# Mutations in a minibinder against a Vibrio sensor histidine kinase

The target is a sensor histidine kinase from Vibrio.

Target sequence: MIAGLLLAKFNKASDIGVKFVIDEDSHLSNYSKNTSEKLVTILGNLIDNALLAAWQNRENQTPTVHLYLSDRSHHVIFEIQDSGAGISQQITDHILEFGVTSKMDAEQSGIGLYLVKQWVDYFHGSIEWERTEDNTTIFSVYLDKNKVTDHE

Starting binder sequence: MSERARELAERLRRAGSIEAAAAIIREAMEEKDPEVKRELYEMVKNGDYDPEYKALFIHRYSMMQ

Co-folded model of the target and the binder:
Amino acid sequence: MIAGLLLAKFNKASDIGVKFVIDEDSHLSNYSKNTSEKLVTILGNLIDNALLAAWQNRENQTPTVHLYLSDRSHHVIFEIQDSGAGISQQITDHILEFGVTSKMDAEQSGIGLYLVKQWVDYFHGSIEWERTEDNTTIFSVYLDKNKVTDHE
Amino acid sequence: MSERARELAERLRRAGSIEAAAAIIREAMEEKDPEVKRELYEMVKNGDYDPEYKALFIHRYSMMQ
């Protein structure tokens, strides 16, 4: 399931001229169908946001998305870095801190970050974002591996 | 070895959560002096750190080159 997601996102990136790189040290175990569906929702939405942001900023920077995945230790970790100009901090912070409180919030910010936050919380995890000095955006997700495996 | 690199290394060693470690790593990646980053990398790579924090630091450092 996750490998199929990554292949689909690689093809999407190629179609729009965005360089899509998966860190060679990335690793994810096979999880149950139900767990994998939730992980796919988190990861797929973050990748889609990164691809769009990188494409939108293509006149200023070579459009690139870097992906790092790890579940070798205590956490399931997703890190998605993009060459975009950044996202609306107000909208992102609202969704990440307070959740979506209306259908209008979901439409303004896109349903994707709402779903990401919902499933991150389900796995007792955290999601953070940052702008780097190299003018990239990184979204980082840390899920408690015990909670991920408890739902297997 | 710079005092800044030593300070960041000690904070990373003492980090009590992955979120705390990530914040320290972010601060390290923002250092303007590449010597500080390189010295920190050598200390973390060769030192006794939480394996997860070490892996995260090495990953972030590799993205910067």
């Amino acid at each position: 399931m996750i490998a199929g997601l990554l292949l689909a996102k690689f093809n999407k990136a190629s179609d729009i001229g965005v360089k899509f790189v998966i860190d060679e040290d990335s690793h994810l175990s096979n999880y149950s169908k139900n767990t994998s569906e939730k992980l796919v929702t988190i990861l797929g939405n973050l990748i889609d946001n990164a691809l769009l942001a990188a494409w939108q900023n293509r006149e200023n920077q070579t459009p690139t998305v870097h992906l790092y995945l790890s579940d070798r230790s205590h956490h399931v970790i997703f890190e998605i870095q993009d060459s975009g100009a950044g996202i609306s901090q107000q909208i992102t912070d609202h969704i990440l801190e307070f959740g979506v409180t209306s259908k209008m919030d979901a439409e303004q910010s896109g349903i994707g970050l709402y779903l990401v936050k919902q499933w991150v919380d389900y796995f007792h995890g955290s999601i953070e974002w940052e702008r780097t000095e190299d003018n990239t955006t990184i979204f980082s997700v840390y899920l408690d591996k015990n909670k991920v495996t408890d739902h297997e | 070895m710079s005092e800044r690199a030593r300070e960041l290394a000690e904070r990373l060693r003492r980090a009590g959560s992955i979120e705390a470690a990530a914040a320290i790593i972010r601060e390290a990646m923002e250092e303007k002096d590449p010597e500080v980053k390189r010295e920190l990398y050598e200390m973390v790579k060769n030192g006794d750190y939480d394996p997860e924090y070490k892996a995260l630091f090495i990953h972030r450092y590799s993205m910067m080159q």

All structures and outcomes here are computed, so every statement about binding is a prediction rather than a measurement.

## Helix 4, helix 2 and the stretch between them

The first candidate carries two mutations in binder helix 4, A to R at position 55 and M to R at position 64, and ranks about level with the starting design. A55 only grazes target Y68, whereas R55 rests against target R72, bringing like charges together. R64 turns a faint contact with target D134 into a salt bridge. The gain and the repulsion may cancel, or both sites may matter little. The starting sequence remains the working design.

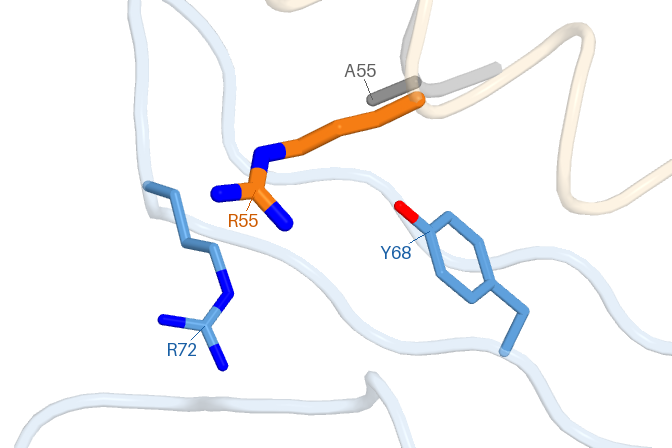
The A to R mutation at position 55 near target Y68 and R72, with the old side chain gray, the new one orange and target residues blue. Dashes in these pictures mark polar contacts in a single prediction; the text follows the consensus of the predictions, so the two can differ.

Combining R to E at position 26 with E to Q at position 52 is strongly disfavored by the calculation, which finds no reliable placement for the binder. In the working design, R26 of helix 2 forms a salt bridge with target E130. Binder E52, in helix 4, lies against target S73, H75 and I77 and hydrogen bonds to H75 and to the backbone of H74 and H75. A glutamate at 26 would face another acid, and an amide at 52 would probably accept hydrogen bonds less well than a carboxylate. Either could explain the loss.

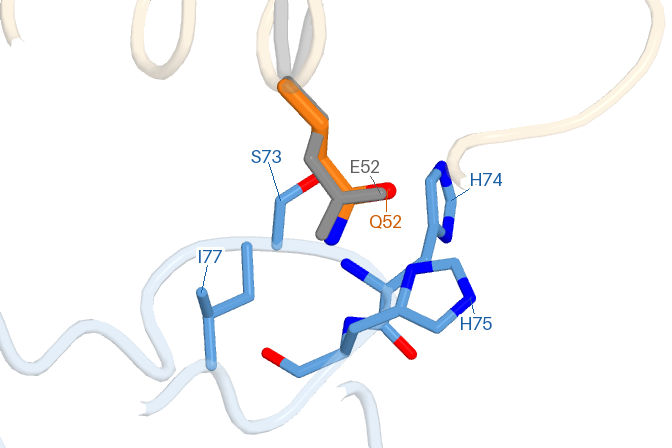
The E to Q mutation at position 52, laid onto the earlier pose, with target S73, H74, H75 and I77.

With R to K at position 60, the binder ranks lower. From helix 4, R60 bridges target E79 and E130, hydrogen bonds to S140 and lies against I138. Lysine keeps only the salt bridge to E79. Elsewhere, binder E52 and M63 lose touch with target I77 and Q81 respectively, and binder E30 comes close to the like charge of target E133. Positive charge alone seems insufficient: arginine's broad guanidinium group can serve several partners at once, which lysine's amine does less well.

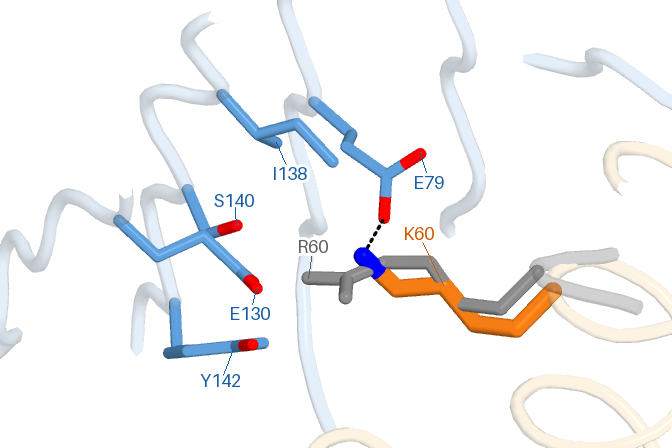
The R to K mutation at position 60 among target E79, E130, I138, S140 and Y142.

The calculation heavily disfavors E to Y at position 19, in helix 2. The glutamate touches target S126 and hydrogen bonds to it, while the tyrosine gives up that bond and leans on target Y142. The aromatic contact appears to be a poor exchange for the polar one, and the ring may also be too bulky here.

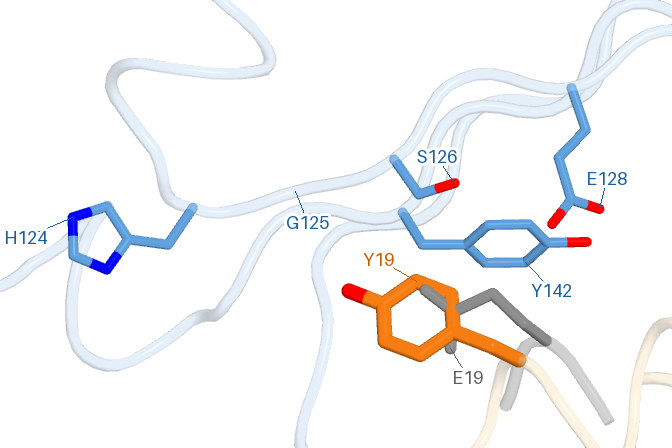
The E to Y mutation at position 19, with target S126, E128 and Y142 among its neighbors.

Mutating E to D at position 31 and L to A at position 40 leaves the ranking essentially unchanged. Position 31 lies in a binder loop and position 40 in helix 3. Neither has a lasting contact with the target before or after, which fits the neutral result, and the working design stays as it is.

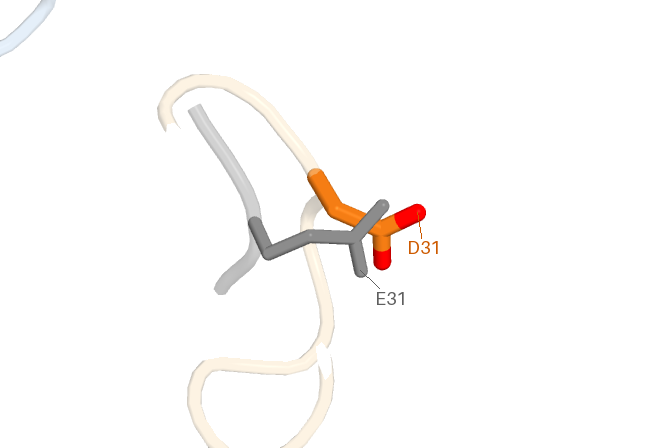
The E to D mutation at position 31, with no target residue close enough to draw.

## Side chains facing the target's strands and loops

A candidate with E to M at position 52 and R to P at position 60 ranks far lower and has no dependable binding pose. Methionine cannot reproduce the glutamate's hydrogen bonds around target H74 and H75. Proline removes the salt bridges to target E79 and E130 and is likely to distort helix 4. The damage cannot be apportioned between them.

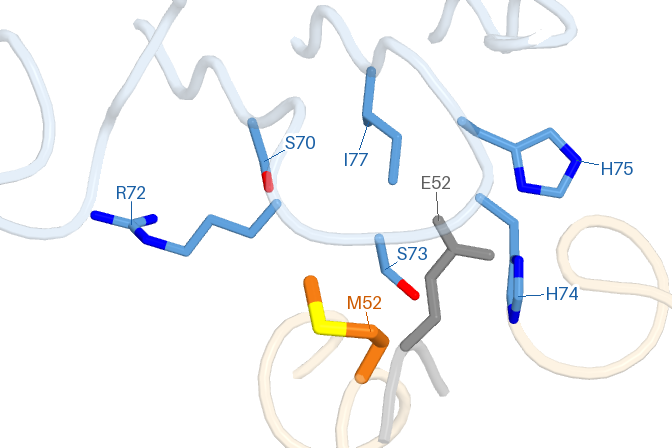
The E to M mutation at position 52, laid onto the earlier pose, beside target S73, H74, H75 and I77.

The mutation M to L at position 63 is favored by the calculation. Near the end of helix 4, methionine touches target Q81; leucine keeps that contact and also meets H66. A branched, less flexible side chain plausibly sits more snugly across these strand residues. L63 enters the working design.

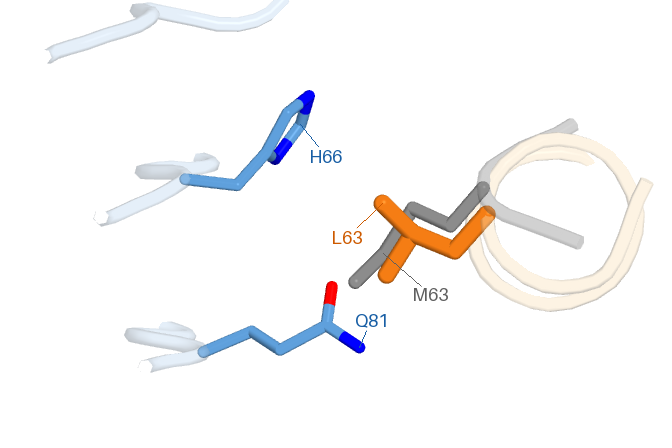
The M to L mutation at position 63 beside target H66 and Q81.

Two mutations in helix 2, I to V at position 18 and I to L at position 25, send the candidate far down the ranking, and its placement becomes uncertain. Binder I18 rests against target H75 and Y142, so the shorter valine may leave a gap. I25 has no consistent target contact, but changing its shape could disturb the binder's own packing. The contacts do not settle why such conservative mutations cost so much.

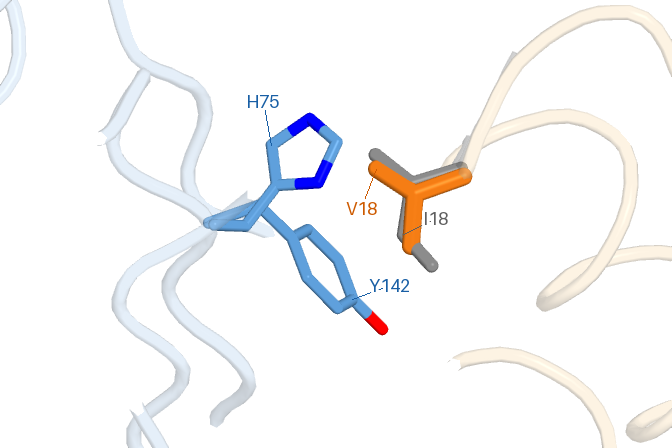
The I to V mutation at position 18 beside target H75 and Y142.

The pairing of E to K at position 30 with A to V at position 55 ranks lower. Binder E30, in helix 2, sits near the like charge of target E130. Lysine removes that repulsion but only brushes target R131 and E133. V55 grazes target Y68 just as alanine does, and binder I18 gains a contact with target I77. These contacts offer no clear explanation, though valine's low helix propensity or lysine's nearness to R131 might contribute.

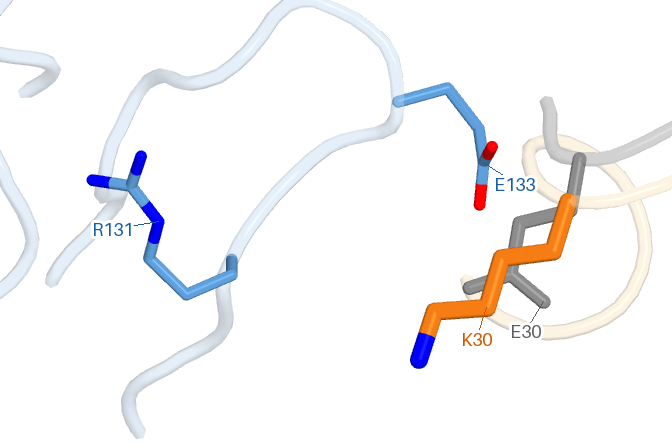
The E to K mutation at position 30 near target R131 and E133.

When E to A at position 30 is combined with M to S at position 64, the candidate ranks higher. Alanine removes the acid near target E130 and lightly touches E133. Serine gives up methionine's contact with target T132 and just reaches D134. Relief of repulsion is a possible reason, but the preceding candidate also loses that acid and ranks lower, and neither mutation is tested alone. Both A30 and S64 are carried forward.

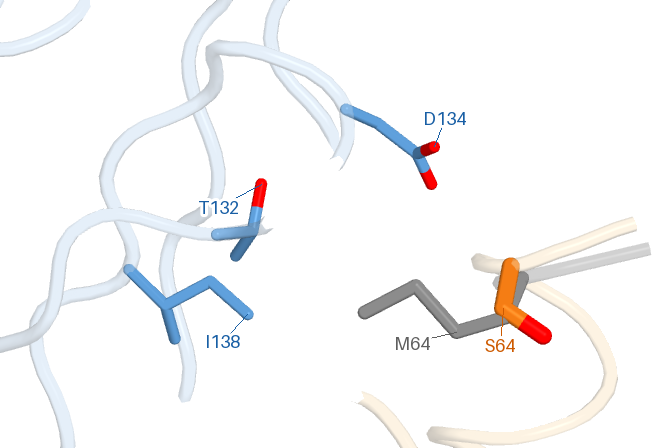
The M to S mutation at position 64 near target T132, D134 and I138.

The calculation is largely indifferent to E to D at position 19 together with L to Y at position 63. Aspartate preserves the hydrogen bond to target S126, and tyrosine covers target H66 and Q81 as leucine does. Binder I18, L56 and H59 gain contacts with target I77, Y142 and E79 respectively, without evident benefit. Each new side chain seems able to do its predecessor's main job, and the working design retains E19 and L63.

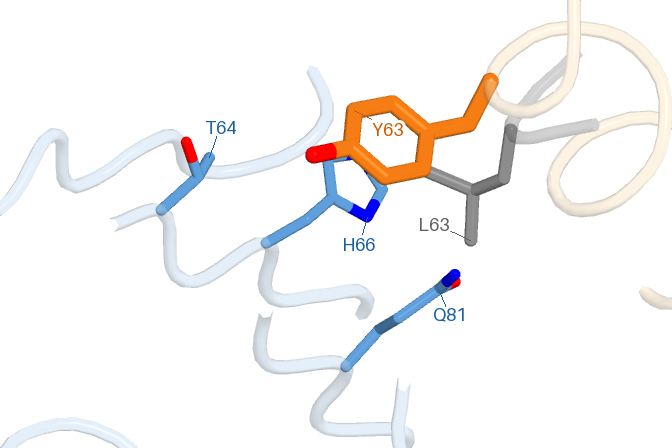
The L to Y mutation at position 63 with target T64, H66 and Q81.

Mutating E to Y at position 52 and L to V at position 56 is sharply disfavored, leaving no trustworthy model of the complex. Tyrosine puts a large ring where a carboxylate hydrogen bonds to target H74 and H75. Binder L56 has only glancing contact with target E79 and Y142, though valine could weaken helix 4. Every candidate lacking E52 loses its pose, which suggests an anchoring role, but each also carries a second mutation.

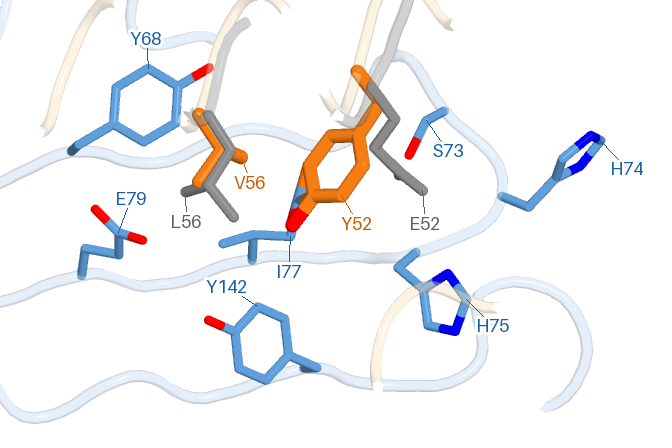
The E to Y mutation at position 52 and L to V at position 56, with target residues including H74, H75, I77, E79 and Y142.

## Charged positions and the middle of helix 4

E to R at position 35 makes no appreciable difference to the ranking. Neither side chain at this helix 3 position keeps contact with the target, so the charge reversal probably takes place too far away to matter. It is not retained.

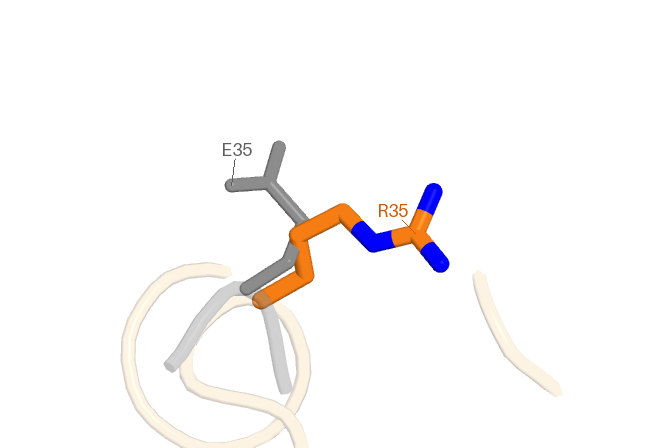
The E to R mutation at position 35, with no target residue near enough to show.

The calculation disfavors R to N at position 26. In the current working design, R26 forms a salt bridge with target E128 and lies against E130. Asparagine still touches E130 but, being short and neutral, cannot supply the bridge. This acidic patch appears to prefer a long, positive side chain.

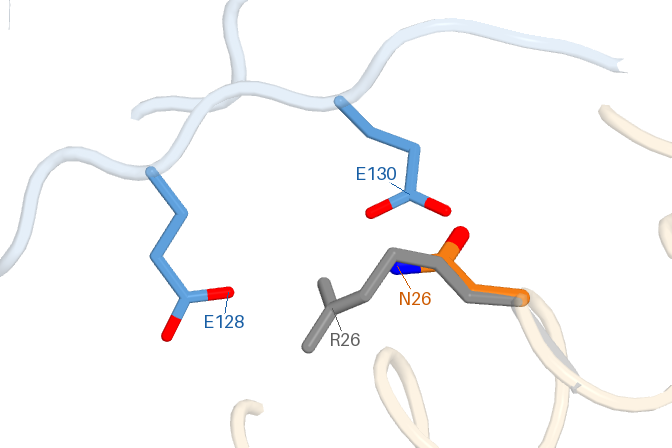
The R to N mutation at position 26 near target E128 and E130.

With H to W at position 59, the candidate ranks higher. Histidine at this helix 4 position hydrogen bonds to target D23 and E79 and touches Y68. Tryptophan loses the bond to D23 but keeps one to E79, and its larger ring spreads over target D23, H66, L67, Y68 and E79. Binder L56 also settles against target E79. The indole probably suits this site because it covers more surface while still donating a hydrogen bond. W59 joins the working design.

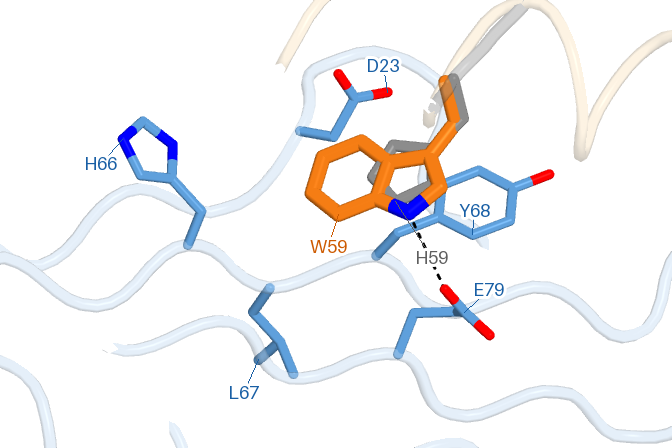
The H to W mutation at position 59 with target D23, H66, L67, Y68 and E79.

R to N at position 26, now made alongside W59, again ranks lower. Here the arginine bridges both target E128 and E130, and asparagine is left merely touching E130. The same outcome in two backgrounds supports the inference that these charge pairs contribute to predicted binding.

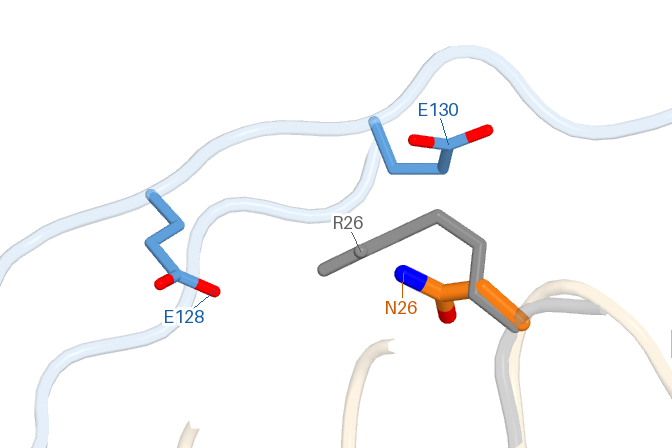
The R to N mutation at position 26 in the W59 background, with target E128 and E130.

A steep fall in the ranking follows R to E at position 60, and the binder can no longer be placed reliably. The mutation would set a negative charge between target E79 and E130, which arginine bridges. Lost attraction and added repulsion probably act together.

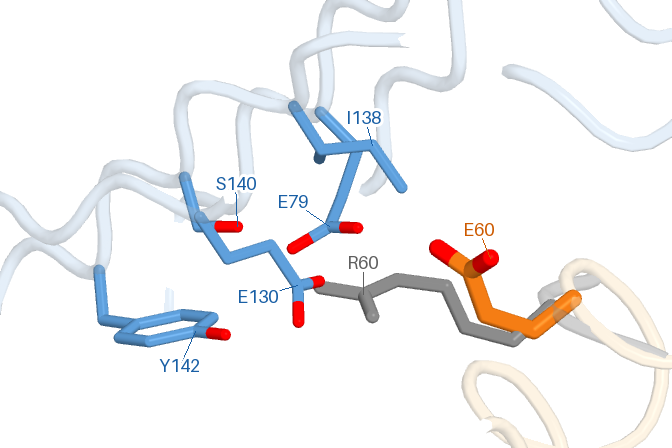
The R to E mutation at position 60, laid onto the earlier pose, among target E79, E130, I138, S140 and Y142.

The candidate with I to K at position 58 ranks about the same as the working design. Isoleucine at this helix 4 position has no persistent target contact, whereas lysine forms a salt bridge with target D25; binder E19 also gains contact with target Y142. A charge pair at the rim may yield little because water competes for both partners. I58 stays.

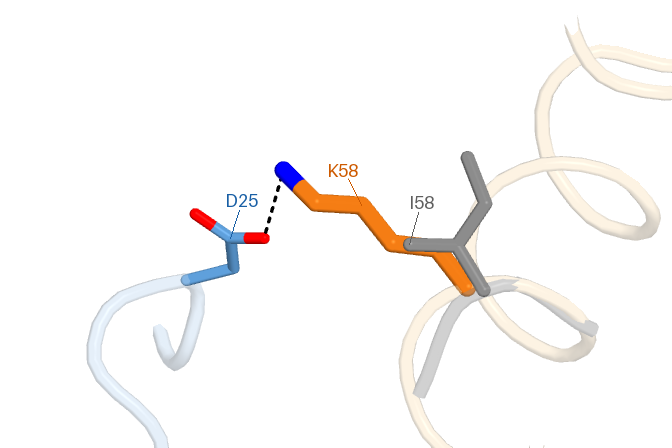
The I to K mutation at position 58 beside target D25.

R to Q at position 60 is strongly disfavored and yields no credible pose. Glutamine can hydrogen bond, but it lacks the charge and reach with which arginine engages target E79, E130 and S140. Since even a neutral residue loses the pose, repulsion is not needed to explain the result with glutamate. The site seems to require a positive charge, which lysine supplies with only part of arginine's benefit.

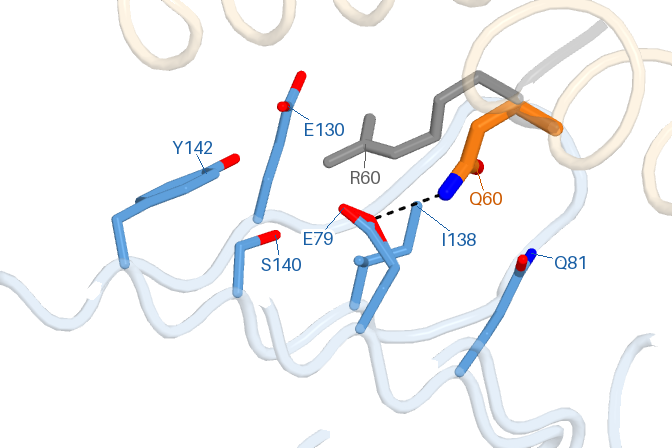
The R to Q mutation at position 60, with target residues including E79, E130, I138 and S140.

## The assembled interface

The best design overall carries E to A at position 30, H to W at position 59, M to L at position 63 and M to S at position 64. It ranks far higher than the starting design, and its interface is predicted with confidence.

Final binder sequence: MSERARELAERLRRAGSIEAAAAIIREAMAEKDPEVKRELYEMVKNGDYDPEYKALFIWRYSLSQ

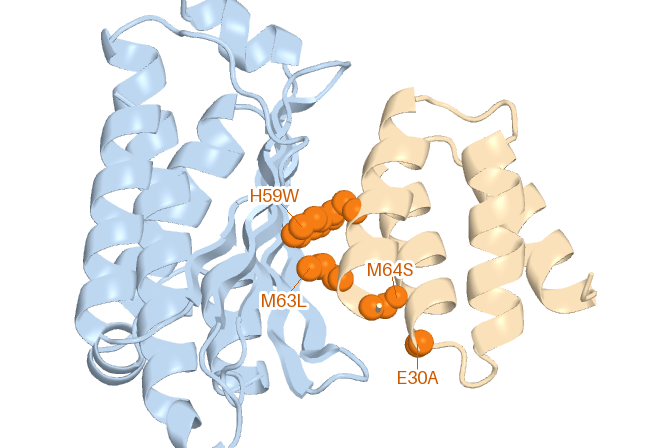
The final complex, with the target pale blue, the binder pale orange and the side chains that differ from the start as orange spheres.

The predictions favor a binder that lays helices 2 and 4 across the target's strands and meets their acidic residues with arginine. The evidence is clearest for binder R60, between target E79 and E130, followed by R26, facing target E128 and E130. Position 59 is best served by tryptophan, which covers the surface around target H66 and Y68 while bonding to E79. At position 63, leucine is preferred to methionine against target H66 and Q81, and tyrosine appears tolerated.

The calculation also favors an acid at position 19 that hydrogen bonds to target S126. Binder E52 at target H74 and H75, and I18 against target H75 and Y142, look worth preserving, although both are tested only in paired mutations. The small residues A30 and S64 are likewise favored only as a pair.

The predictions argue against replacing R60 even with lysine, putting asparagine at 26 or tyrosine at 19, and assuming that conservative hydrophobic swaps in helix 2 are harmless. Candidates that add salt bridges at the rim, or that mutate residues away from the target at positions 31, 35 and 40, bring no predicted gain.